Designing an antibody against an EthD domain protein

A methionine on one of the target's helices sat where VH and VL met in the starting design, touched by side chains from both. The target was an EthD domain-containing protein from an Acidobacteriota bacterium, and the binder was an antibody Fv. All structures and binding outcomes here were computed, not measured.

Target sequence: MCYNHEKNNGGNIMYVIRNVFKCKPGKAKAAIDKFKAAHALMSDMNLGERILVDEVASFWTVVVEVTVDDLAAFGQAMQDRGSREDVQSAMSGYMDLVDSGYREVFRVA

Starting design: VH: QVQLVQSGAEVKKPGSSVKVSCKASGGIERDDAISWVRQAPGQGLEWMGRIDLILYLTNYAQKFQGRVTITADKSTSTAYMELSSLRSEDTAVYYCARDFWDFFIFFFLYYMDVWGQGTAVTVSS VL: DIQMTQSPSSLSASVGDRVTITCRASQSRNNHLSWYQQKPGKAPKLLIYAATNLQSGVPSRFSGSGSGTDFTLTITSLQPEDFATYYCQQDFSYSTTFGQGTKVEIK

The predicted pose of the binder on its target:
């Protein structure tokens, strides 16, 4: 039950949510480990996430991308999961690894 | 850089509604959410609710659930807070604040780094 | 609902003093705690986010510590401009609650 809506990925408008993390020098691996641990706790959502790192870009950049078809339903589902104590524990301390970040949302053309 | 500009003071009768606007100037580069906080005379800060300007996800404090509606217009970077069924104890200064978040898509860390100037709302007969 | 209790409710101090304000949550907040300063007639100003991170432009005499249920704001050398009311704020589980405030007055 990835979303609270009965939609499919074929033929509908799709969005890519990119969460960009500018990690502290040398801390990208540790940040990735935390993101993976938290995602594992929410595997029932079938997020299909991709974790990207800088190849030719600002150093220590980690991007977590997901593709969704309903932004509001996805946001609500993530808020419900993010409230869980085990998920919050897995993410504990991630702010010490990251200097800054931002979110971008793209519509698939 | 980002500034939040709120609508002007209002005087209202009990039982009526008030709608306060909060415009974020400068194109809100990092403004992913707007919170509303009120402060009655001589009292502390009281969080009312928040709207995510990207996802339009809303959260309301339990005390205000059913009386408060927070909306946003992404094209103008303006958030609105409407409080209905006003009582004299709703007399307060109402602030909007940018909930700046340094977040992973699953966990929102909220802290209010930019605040509006406040809107005084007086509820009296 | 999460209750946030600040101690003390008020204190008197002299310029140069070390001031410590505590905030206790009724349930664990991990590091989801922020500190704000408010002067009369003004909007609050963010000092500390995520329990320990100093907001840009905030003097280094301010620091935050703690996690879980017990958090502390410390001012290591009180200055005249620091006489204000201080609030803690939790944001765990996408809801927000302020403490009742701590008024720091000149002695």
């Amino acid at each position: 039950m990835c979303y609270n809506h009965e939609k499919n990925n074929g033929g509908n408008i799709m969005y890519v949510i990119r969460n960009v993390f500018k990690c502290k020098p040398g801390k990208a691996k540790a940040a990735i480990d935390k993101f993976k641990a938290a995602h594992a706790l929410m595997s029932d959502m079938n997020l299909g996430e991709r974790i990207l790192v800088d190849e030719v870009a600002s150093f220590w950049t980690v991007v977590v991308e997901v593709t969704v078809d309903d932004l509001a339903a996805f946001g609500q589902a993530m808020q419900d999961r993010g409230s869980r104590e085990d998920v919050q524990s897995a993410m504990s301390g991630y702010m010490d690894l990251v200097d800054s970040g931002y979110r971008e949302v793209f519509r698939v053309a | 850089q980002v500034q939040l500009v709120q609508s002007g003071a209002e005087v209202k009768k009990p039982g009526s509604s008030v709608k306060v606007s909060c415009k974020a100037s400068g194109g809100i580069e990092r403004d992913d959410a707007i919170s509303w906080v009120r402060q009655a005379p001589g009292q502390g800060l009281e969080w009312m609710g928040r709207i995510d300007l990207i996802l339009y996800l809303t959260n309301y404090a339990q005390k205000f659930q059913g009386r408060v509606t927070i909306t946003a217009d992404k094209s103008t970077s303006t958030a609105y807070m409407e409080l209905s069924s006003l009582r004299s104890e709703d007399t307060a200064v109402y602030y909007c604040a940018r909930d700046f978040w340094d977040f992973f898509i699953f966990f929102f860390l909220y802290y209010m780094d930019v605040w509006g100037q406040g809107t005084a709302v007086t509820v009296s007969s | 609902d999460i209750q946030m209790t600040q101690s003390p409710s008020s204190l008197s101090a002299s310029v140069g003093d070390r001031v410590t304000i505590t905030c206790r949550a009724s349930q664990s907040r991990n590091n989801h705690l922020s500190w704000y300063q408010q002067k009369p007639g003004k909007a609050p100003k963010l000092l500390i986010y995520a329990a320990t991170n100093l907001q840009s432009g905030v003097p280094s005499r301010f620091s935050g510590s703690g996690s879980g249920t017990d958090f502390t704001l410390t001012i290591t050398s009180l200055q005249p401009e620091d006489f204000a009311t201080y609030y803690c704020q939790q944001d765990f589980s996408y809801s927000t609650t302020f403490g009742q405030g701590t008024k720091v007055e000149i002695k």

Numbering is sequential along each chain. Binder residues carry VH or VL, and all others belong to the target. Each candidate was built on the best design so far and compared with it.

1. VH F103E + F104L changed CDR-H3, where VH F103 packed against target R103 and VH F104 against F21, F35, H39 and M91. The sequence containing them was predicted to bind more loosely, and was dropped. No reliable pose emerged, so contacts could not explain the loss.

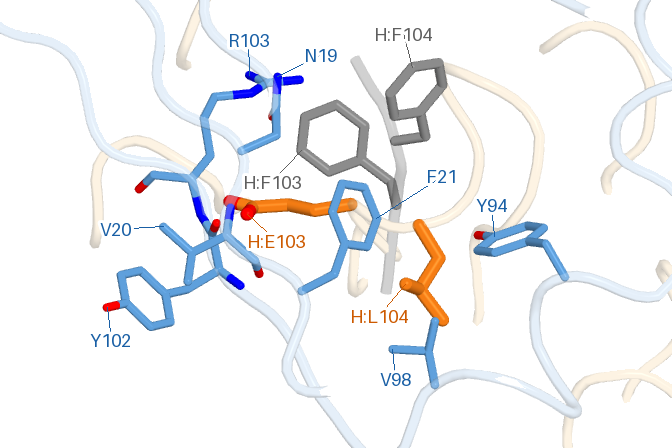
VH F103E + F104L laid onto the earlier pose near target F21, Y94 and R103, with old side chains gray, new ones orange and target residues blue. These views use one predicted model apiece and draw its polar contacts as dashes; the text counts only contacts that most of the models share.

2. VH R30H + L55I and VL S28W replaced residues that touched target Y102, touched L71 and grazed E85, respectively. With these mutations, modelled binding was comparable, so the starting design stayed. VH I55 reached L71 and G75 and VL W28 met Q88, but VH H30 found no steady partner and VL N30 lost its hydrogen bond to the Q88 backbone. Gains and losses may have cancelled.

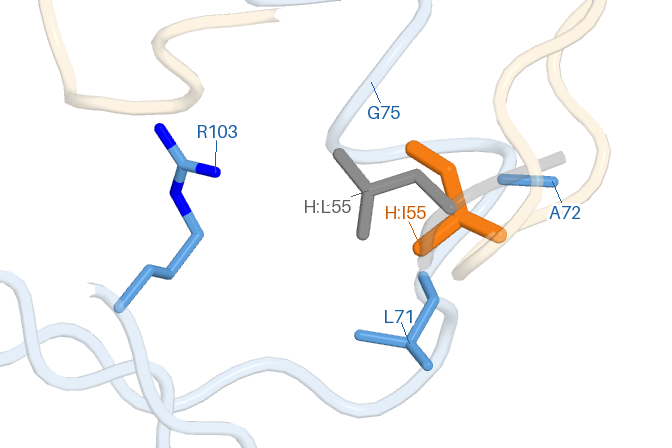
VH L55I beside target L71, A72 and G75.

3. VL N30F + N31E + N53F replaced asparagines in CDR-L1 and CDR-L2. The first hydrogen-bonded to the target Q88 backbone, the second brushed M95, and the third had no stable contact. The trio was predicted to favor complex formation and was carried forward. VL F30 lay against E85, Q88 and S89, VL E31 hydrogen-bonded to S92 and the G93 backbone, and VL F53 covered M95. Rings on the helices and a carboxylate at the loop between them plausibly shared the gain.

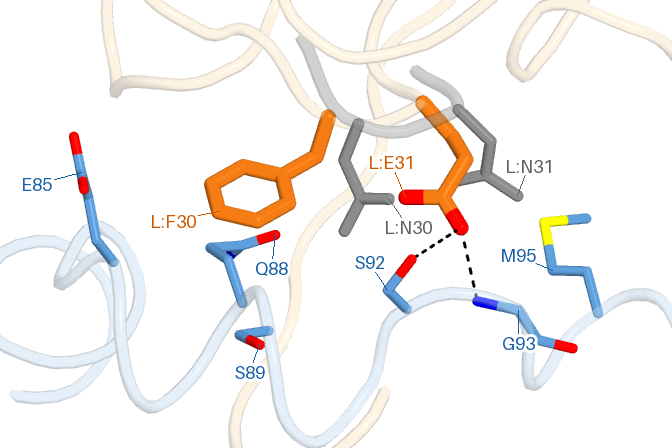
VL N30F + N31E near target E85, Q88, S89, S92 and G93.

4. VH L55F and VL Y94S altered a CDR-H2 residue now resting on target G75 and a CDR-L3 residue against Q79. This sequence was predicted to bind more tightly and became the best design so far. VH F55 spread across I17, L71, F74 and G75, a nonpolar patch that probably suited a broad ring. VL S94 still touched Q79, while VL S93 gained a hydrogen bond to its backbone and VH F107 reached G82, so either mutation could have helped.

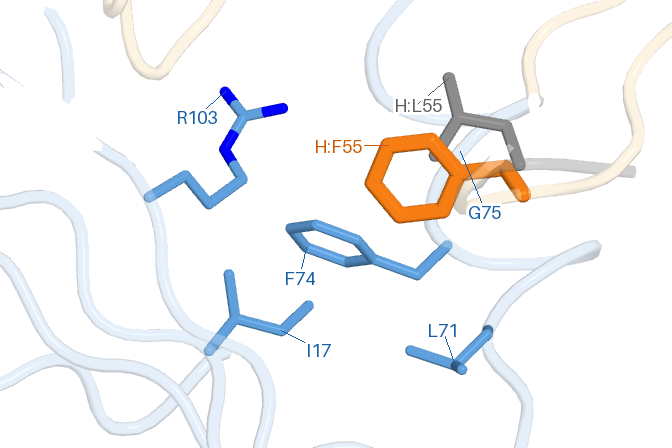
VH L55F among target I17, L71, F74 and G75.

5. VH I54E + I105T and VL F53R made nonpolar positions polar. VH I54 had touched target R103, VH I105 had nestled among N19, F21, F35 and V64, and VL F53 had covered M95. Expected binding was poorer, and the candidate was set aside. VH E54 formed a salt bridge with R103 and VL R53 one with D96, but VH T105 shifted to Y94 and the R103 backbone, and neighboring CDR-H3 contacts slipped. The ion pairs apparently did not repay the combined disruption.

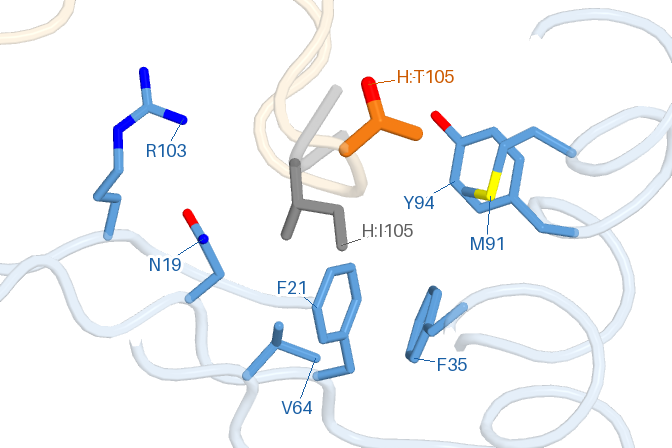
VH I105T near target N19, F21, F35, V64 and Y94.

6. VH D31Y + I105T and VL F92R paired the same threonine with new partners. VH D31 had skimmed target R103, and VL F92 had packed against S83 and Q88. The set likely left complex formation unaffected in the model, and was not kept. The new side chains made little or no contact, while VH F106 traded A38 and M42 for V66 and F74. Repacking of CDR-H3 may have compensated.

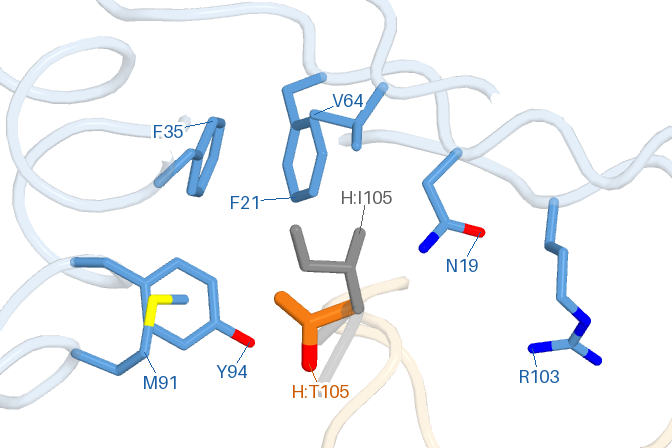
VH I105T with target N19, F21, F35 and V64.

7. VH F103W + F106M swapped CDR-H3 rings, the first now against target F21, V98, S100 and G101, the second against A38, H39, M42 and M78. The sequence was predicted to bind about as tightly, and the best design stood. VH W103 only brushed F21 and R103, and VH M106 only M78. The contacts did not explain why losing so much packing cost so little.

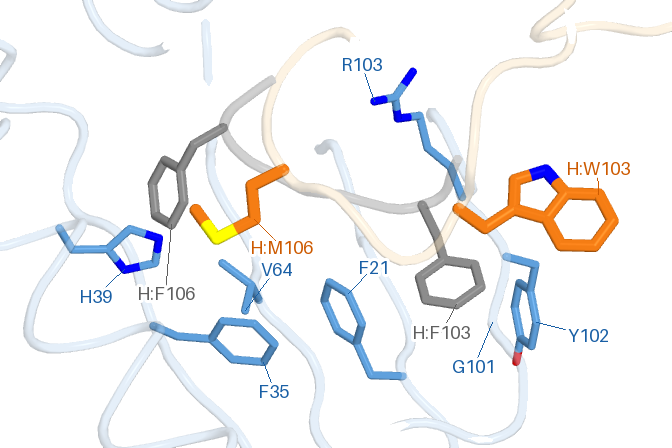
VH F103W + F106M near target F21, F35, H39 and R103.

8. VH I54L + F103N + F107P changed the residue on target R103, the ring on F21, and another ring touching G82, V87, Q88 and M91. Computed binding was again comparable, so nothing was adopted. VH L54 moved to V105, VH N103 hydrogen-bonded to Y94, and VH P107 made no lasting contact. Neither ring seemed essential in this setting.

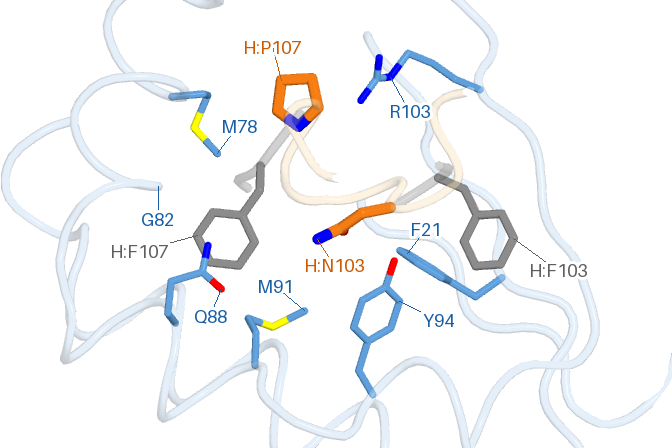
VH F103N + F107P near target F21, G82, Q88, M91 and Y94.

9. VH F55I and VL E31Q replaced the ring on the target L71 patch and the carboxylate bonded to S92 and G93. The pair was predicted to strongly disfavor complex formation and was discarded. VH I55 kept G75 and made a backbone hydrogen bond with A72, but lost I17, L71 and F74. VL Q31 held only the G93 bond. Thinner packing, weaker hydrogen bonding or both could have been responsible.

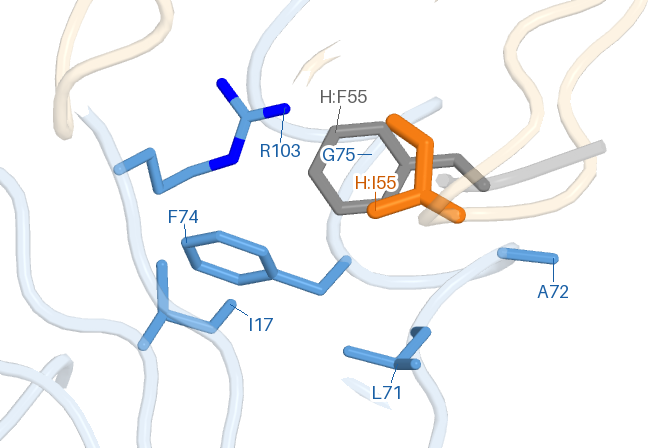
VH F55I beside target I17, L71, A72, F74 and G75.

10. VH D102K and VL H32Y changed a CDR-H3 aspartate that hydrogen-bonded to target Y94 and touched M95, and a CDR-L1 histidine bonded to Q88. The sequence containing both was predicted to bind more tightly, and both were kept. VH K102 hardly reached the target, but VL Y32 packed against Q88 and hydrogen-bonded to the backbones of Q88 and S92. VL R29 also gained a bond to Q88. This richer CDR-L1 network was the likelier cause, although neither mutation was tested alone.

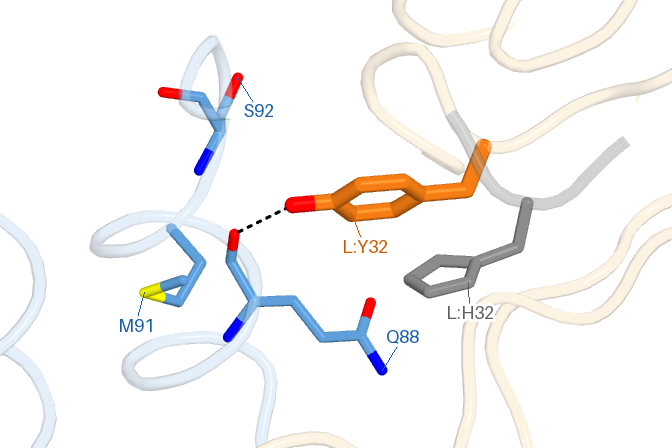
VL H32Y next to target Q88, M91 and S92.

11. VH F108E and VL R29H + E31Y replaced a ring lying on target M78, Q79 and G82, along with hydrogen-bond partners of Q88, S92 and G93. Modelled binding was much poorer, and the mutations were dropped. VH E108 turned to a salt bridge with R103, VL H29 merely grazed E85 and Q88, and VL Y31 packed against Q88. VL Y32 also lost its backbone bonds. Dismantling that network while losing helix packing probably outweighed the ion pair.

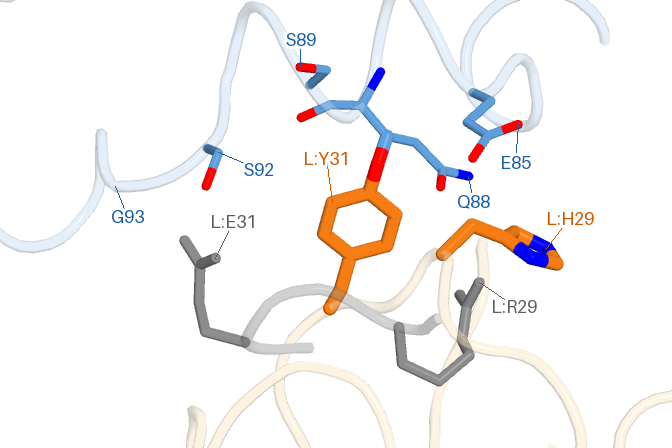
VL R29H + E31Y near target E85, Q88, S92 and G93.

12. VH D31N + F104G altered a CDR-H1 residue with no steady contact and a ring now touching target H39 and V64. The pair was predicted to leave complex formation about the same, and was not retained. VH N31 hydrogen-bonded to the R103 backbone, while VH G104 only skimmed N19. VH F106, F107 and F108 picked up F35, M91 and G75, respectively, perhaps covering for the missing ring.

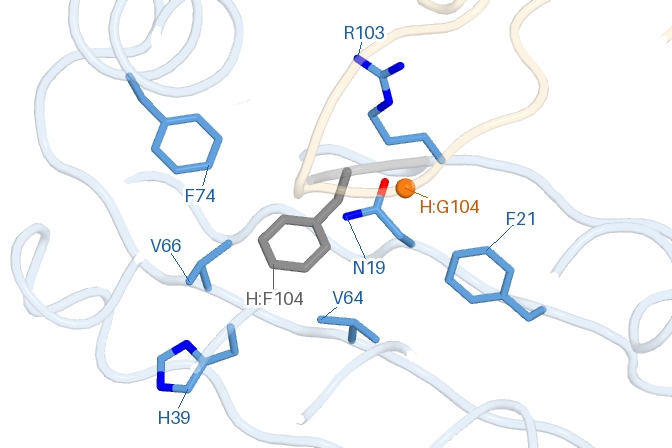
VH F104G near target N19, F21, H39 and V64.

13. VL E31Y + F53S replaced the glutamate at target S92 and G93 and the ring over M95 and D96. This sequence was predicted to bind far more loosely and was discarded. VL Y31 made only glancing contacts, VL S53 had none that lasted, and VL R29 and Y32 lost hydrogen bonds to Q88. The cost probably came from loosening CDR-L1, uncovering M95, or both.

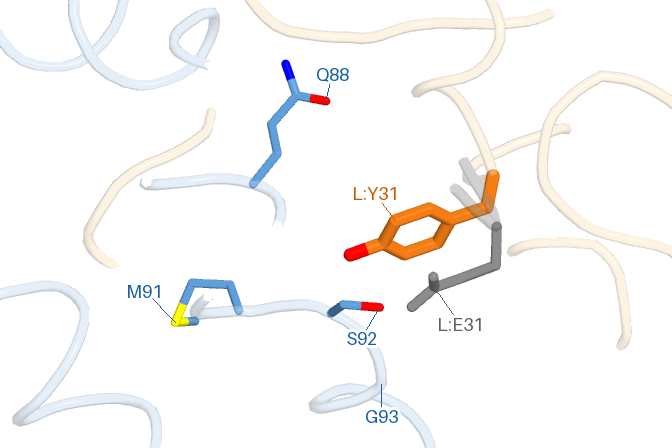
VL E31Y beside target Q88, M91, S92 and G93.

14. VH F107P and VL E31D replaced a ring now on target G75 and M78 and shortened the acid at S92 and G93. Expected binding was poorer, so the best design stayed. VH P107 touched M91, but VL D31 lost steady contact and VL Y32 lost its backbone bonds. Because the proline had been tolerated in candidate 8, albeit in another context, aspartate's shorter reach was the likelier problem.

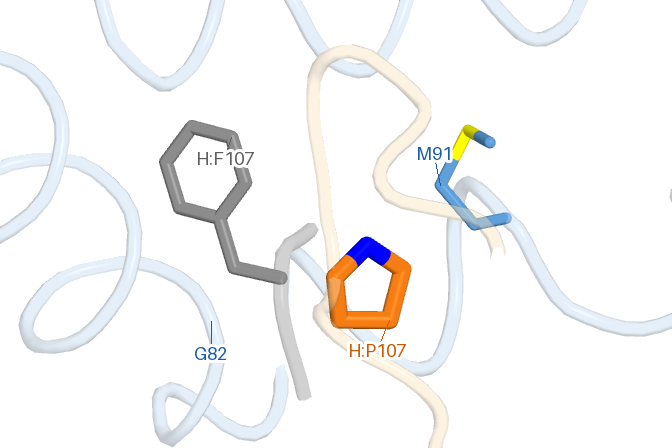
VH F107P near target G82 and M91, with the old binder laid onto the new pose.

Candidate 10 was the overall best, carrying VH L55F + D102K and VL N30F + N31E + H32Y + N53F + Y94S. It was predicted to bind far better than the start, with moderate confidence in the modelled interface.

Final design: VH: QVQLVQSGAEVKKPGSSVKVSCKASGGIERDDAISWVRQAPGQGLEWMGRIDLIFYLTNYAQKFQGRVTITADKSTSTAYMELSSLRSEDTAVYYCARDFWKFFIFFFLYYMDVWGQGTAVTVSS VL: DIQMTQSPSSLSASVGDRVTITCRASQSRFEYLSWYQQKPGKAPKLLIYAATFLQSGVPSRFSGSGSGTDFTLTITSLQPEDFATYYCQQDFSSSTTFGQGTKVEIK

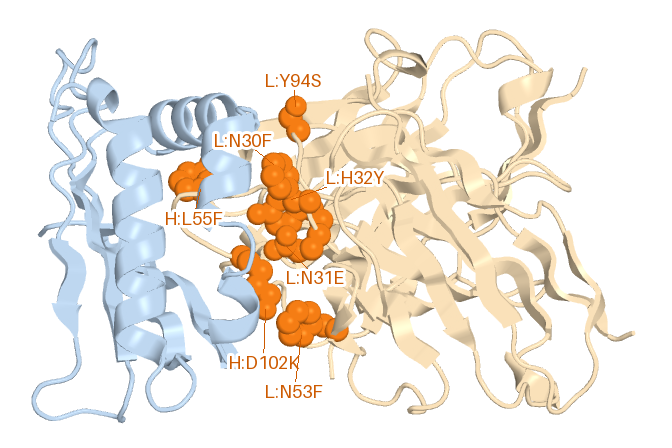
The final complex, with the target pale blue, the binder pale orange and side chains that differ from the start as orange spheres.

For this target, the predictions favored a hydrogen-bond network at Q88, S92 and G93, supplied by glutamate at VL 31, tyrosine at VL 32 and arginine at VL 29. They also favored phenylalanines on the helical surfaces: VL 30 along E85 to S89, VL 53 over M95, and VH 55 on the I17, L71 and F74 patch. CDR-H3 supplied broad nonpolar cover around F21, H39, M78 and M91, but shifted readily and tolerated several substitutions.

The predictions argued against replacing VL E31 with glutamine, aspartate or tyrosine, removing the rings at VH 55 or VL 53, and trading nonpolar packing for salt bridges to R103 or D96. Every candidate changed several residues, so these preferences remain inferences from combinations.